The binder, a nanobody, covers a surface of a NUDIX domain-containing protein where strands, loops and a little helix bring a hydrophobic patch together with an arginine and several aspartates.

Target sequence: MNTRVQTRVSAYAVAVEDGQLLLARLSDASPVFTPGLWHLPGGGIDPGEQPVEALARELREETGLELVAARLLDARTYAVQRHGIDWNLTALFYAVDLKAGAPVVVETDGSTDAAVWIPLADLDDSLLSPAAADALRLLAPSP

Starting nanobody: EVQLVESGGGVVQPGGSLRLSCVASRIVSRIDTAAWYRQTPGNQRDWLATISKSGTRIYADSVKGRFTVSRDNAKNTVYLQMNSLRPEDTALYYCRDDKNGYWGQGTLVTVSS

Every structure and binding outcome here comes from computation, not measurement. Residues are numbered sequentially along each chain, without an antibody numbering scheme.

At the start, the binder's framework residue W47 rests against target R25, W38, A114 and V116, while its Y37 hydrogen-bonds to target R25 and D113. Of the binder's three variable loops, CDR2 meets the hydrophobic patch and CDR3 supplies salt bridges. Each candidate is made from the parent, the best design so far, and compared with it.

What does S to G at position 52 do in CDR2? The mutation is predicted to be helpful, and this candidate becomes the parent. Serine lies against target L127, whereas glycine hardly reaches it, so the contacts do not explain the gain.

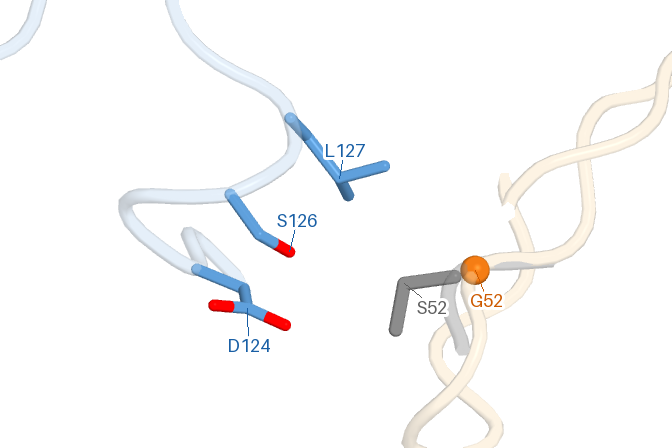
S to G at position 52 beside target D124, S126 and L127, with the old side chain gray, the new orange and target residues blue. These views use one predicted model apiece and draw its polar contacts as dashes; the discussion ignores those that don't recur across predictions.

How does a candidate fare with A to D at position 35, G to M at 52 and S to T at 54? It is predicted to bind worse. Binder D35 gains a salt bridge to target R25, M52 meets target I118 and D122, and position 54 moves its hydrogen bond from target D124 to D122. However, the pose shifts, and binder Y37 and Q44 lose their hydrogen bonds to target D113 and D109, which may outweigh the gains.

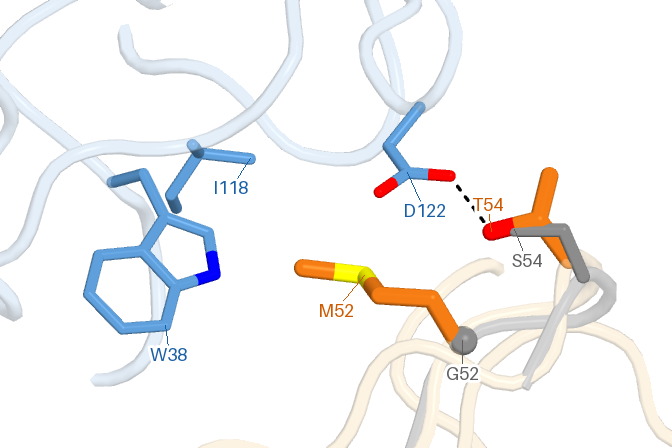
G to M at position 52 and S to T at 54 near target W38, I118 and D122, with the old binder overlaid on the new pose.

What follows from T to D at position 50, I to L at 58 and R to G at 96? Computed binding goes down sharply. In the parent, T50 hydrogen-bonds to target R25, I58 sits against target W38 and I118, and R96 forms a salt bridge with target D28. The candidate cannot be placed reliably, and no single mutation can be blamed.

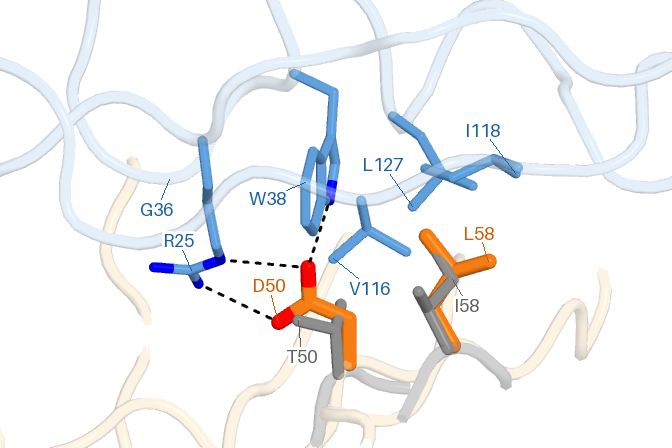
I to L at position 58 and T to D at 50, with target R25, W38 and I118.

What about I to V at position 58 alone? This candidate is predicted to bind far worse, with no dependable pose. Valine keeps isoleucine's branching but is one carbon smaller, suggesting that target W38 and I118 need a close hydrophobic fit.

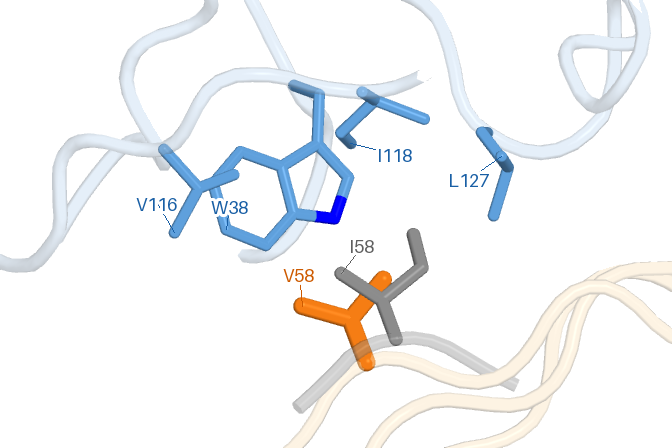
I to V at position 58 among target W38, V116, I118 and L127.

How do G to Y at position 52, Y to F at 59 and R to Y at 96 act together? They are predicted to be very harmful, leaving the pose uncertain. The parent's G52 and Y59 only graze target L127 and V116. Tyrosine cannot replace the charge that binder R96 offers target D28, and a ring at 52 may add crowding.

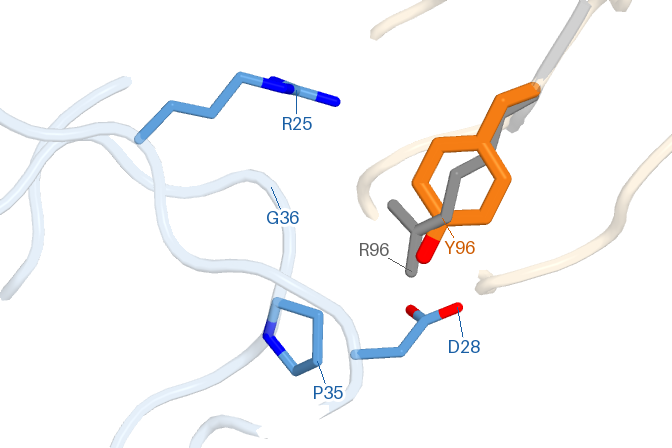
R to Y at position 96 near target R25, D28, P35 and G36.

Where does S to K at position 54 lead? Computed binding goes down. Serine hydrogen-bonds to target D124, and lysine lies against that residue with a backbone hydrogen bond but no salt bridge. Elsewhere, binder Y37 gains packing with target R25 but loses target D113, and binder Q44 loses its bond to target D109. Those framework losses may account for the decline.

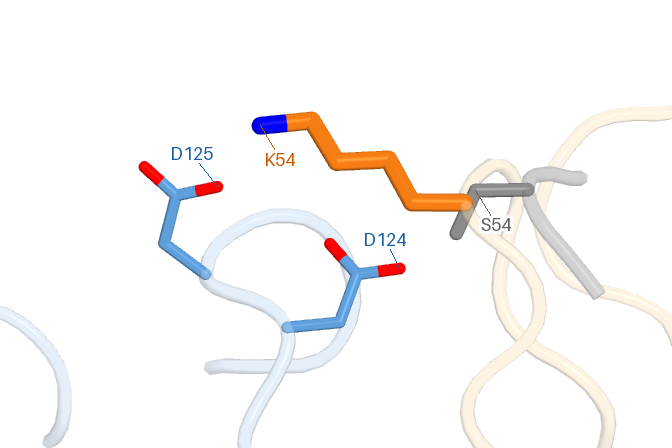
S to K at position 54 beside target D124 and D125.

What comes of T to V at position 33, S to A at 54 and R to I at 96? The candidate is predicted to bind much worse and has no trustworthy placement. The parent's T33 merely brushes target L127, but its S54 and R96 make polar contacts with target D124 and D28 that nonpolar side chains presumably cannot replace.

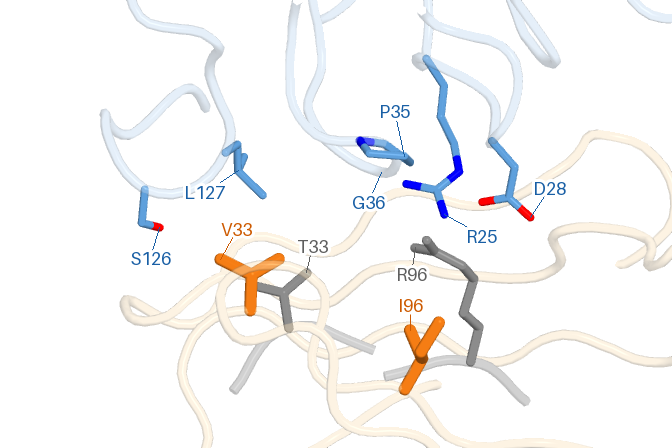
R to I at position 96 and T to V at 33, with target R25, D28 and L127.

And S to G at position 54, Y to H at 59 and D to Y at 98? Computed binding drops steeply, and no clear pose emerges. The parent's D98 pairs with target R25 and rests on target G36. Swapping that charge for a bulky ring is a plausible cause, though the mutations near target D124 and V116 may contribute.

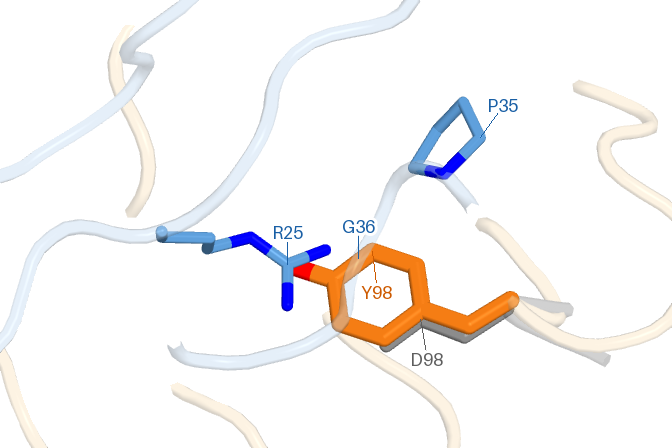
D to Y at position 98 beside target R25, P35 and G36.

What is the effect of A to Q at position 35, T to E at 50 and Y to I at 59? The set is predicted to be strongly harmful. Glutamate might seem a natural partner for target R25, which the parent's T50 hydrogen-bonds and its A35 skims. Two longer side chains may crowd that arginine, but without a reliable pose this is conjecture.

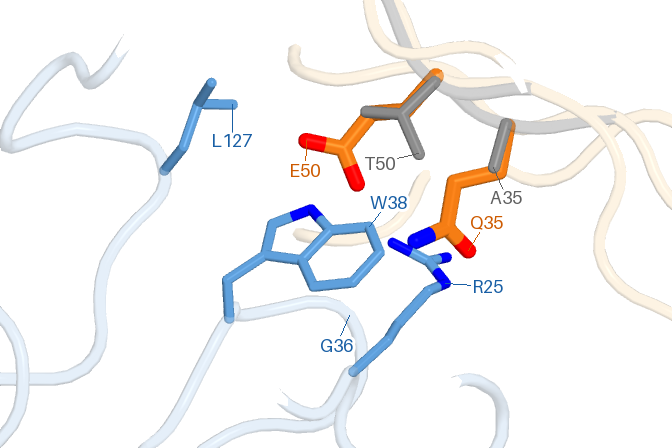
T to E at position 50 and A to Q at 35 around target R25 and W38.

How does the binder respond to T to H at position 50, G to L at 52 and I to P at 58? It is predicted to bind far worse, with its placement unresolved. The mutations replace both the threonine bonded to target R25 and the isoleucine covering target W38 and I118. Proline may also distort the binder's backbone.

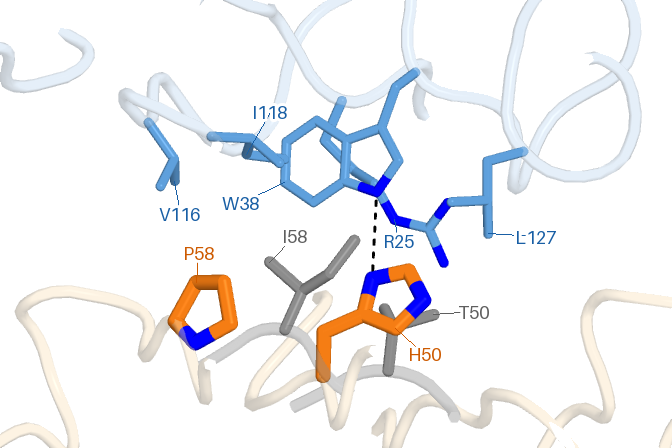
T to H at position 50 and I to P at 58, with target R25, W38 and I118.

What happens with T to N at position 33, G to S at 52 and T to M at 56? Computed binding goes up, and all three mutations pass into the new parent. Where binder T33 scarcely met target L127, N33 hydrogen-bonds to the backbone of target S126. The restored S52 bonds to target D124 and leans on L127, while M56 trades threonine's packing on L127 for glancing contact with target A121, D122 and D124. The new hydrogen bonds may explain the gain, although serine at 52 fared worse than glycine in the starting design.

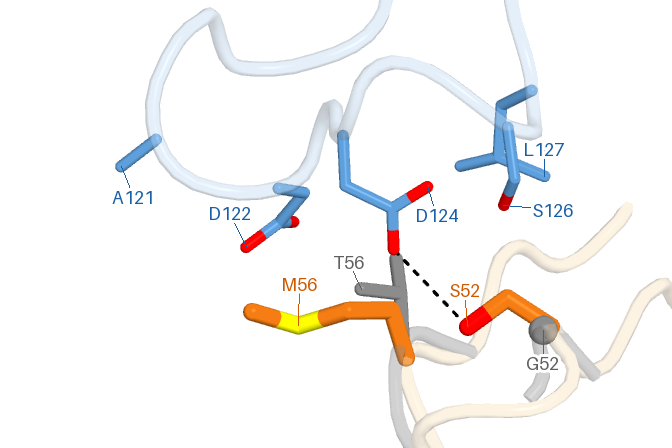
T to M at position 56 and G to S at 52 near target D122, D124 and L127.

What do V to I at position 28, D to S at 32 and T to L at 50 bring? The candidate is predicted to bind better and becomes the parent. Binder positions 28 and 32 have no lasting target contact before or after, and position 50 stays only lightly in touch with target R25, W38 and L127. Binder S52 and S54 even lose their hydrogen bonds to target D124, so the contacts leave this gain unexplained.

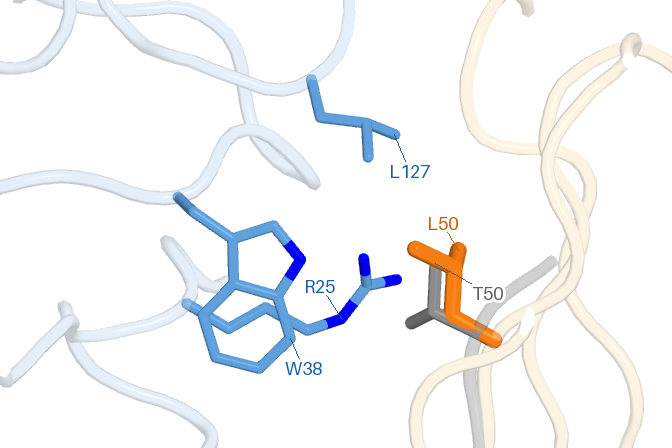
T to L at position 50 beside target R25, W38 and L127.

How does S to P at position 29 combine with L to T at 50 and M to T at 56? The set is predicted to be harmless, with computed binding about level, and the parent stays. Binder position 29 remains without steady contact, and 50 remains marginal. Like the parent's M56, T56 lies against target D122 and L127. Binder S52, S54 and T56 all gain hydrogen bonds to target D124, yet bring no net benefit.

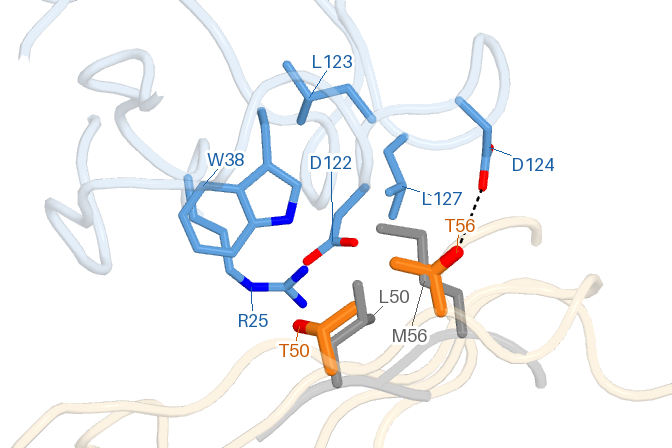
M to T at position 56 and L to T at 50, with target R25, D122, D124 and L127.

What does R to G at position 96 do by itself? Computed binding falls a long way, and no credible pose remains. Although binder R96 sits close to the like-charged target R25, its salt bridge to target D28 appears to matter more than that repulsion. Glycine could also loosen CDR3.

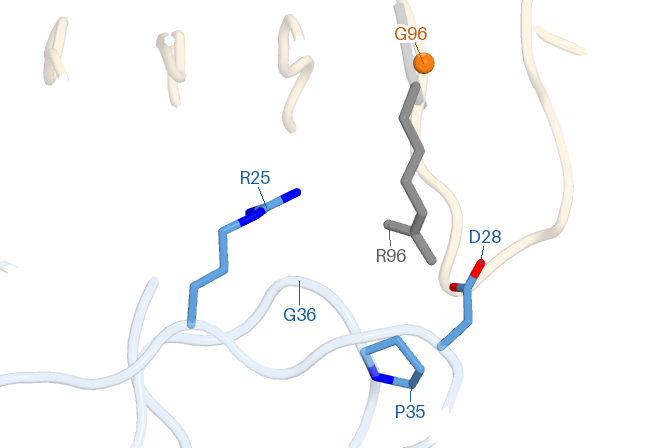
R to G at position 96 near target R25 and D28.

And A to V at position 35, in CDR1? The mutation is predicted to be very harmful, with no settled placement on the target. Alanine makes only faint contact with target R25, so lost contacts offer little explanation. Space may be tight here, which would fit the poorer candidates carrying aspartate or glutamine at this position.

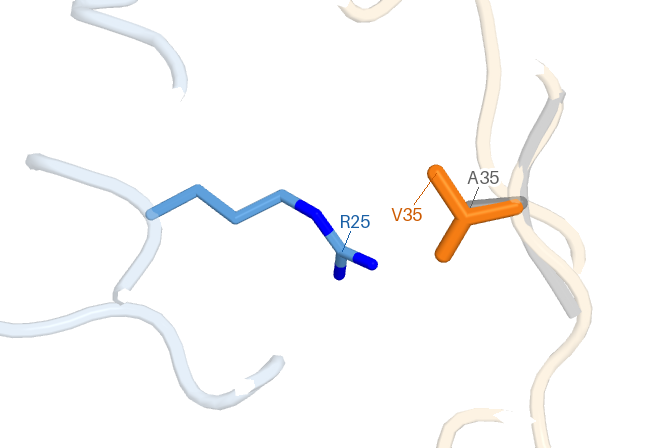
A to V at position 35 beside target R25.

The best design overall carries V to I at position 28, D to S at 32, T to N at 33, T to L at 50 and T to M at 56, with serine back at 52. It is predicted to bind far better than the start, and its modelled interface is moderately confident.

Final sequence: EVQLVESGGGVVQPGGSLRLSCVASRIISRISNAAWYRQTPGNQRDWLALISKSGMRIYADSVKGRFTVSRDNAKNTVYLQMNSLRPEDTALYYCRDDKNGYWGQGTLVTVSS

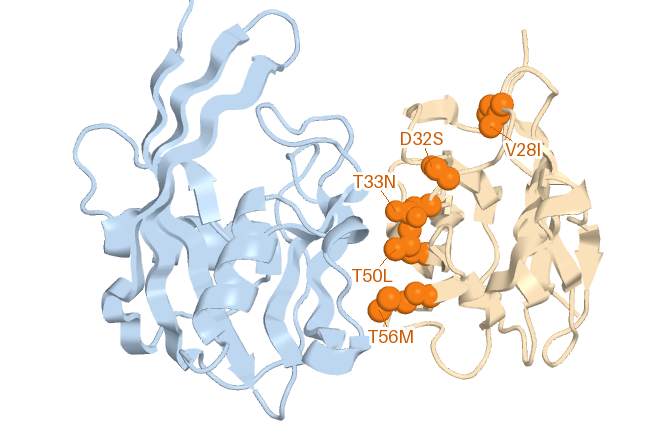
The whole final complex, with the target pale blue, the binder pale orange and side chains that differ from the start as orange spheres.

The predictions favor a binder with a hydrophobic center and matched charges alongside. Aromatic W47 and aliphatic I58 together cover target W38, V116 and I118, and M56 lies against target D122 and L127. Positive R96 pairs with target D28, and negative D98 with target R25. The framework's Y37, Q44 and W103 add hydrogen bonds, to target R25 and D113, the D109 backbone, and D28, respectively. Binder N33, L50 and M56 are favored only as parts of combinations.

Single mutations argue most clearly against shortening binder I58, removing R96, enlarging A35 or placing lysine at 54. The predictions also give little reason to chase extra hydrogen bonds to target D124, or to accept new loop contacts at the expense of the framework's.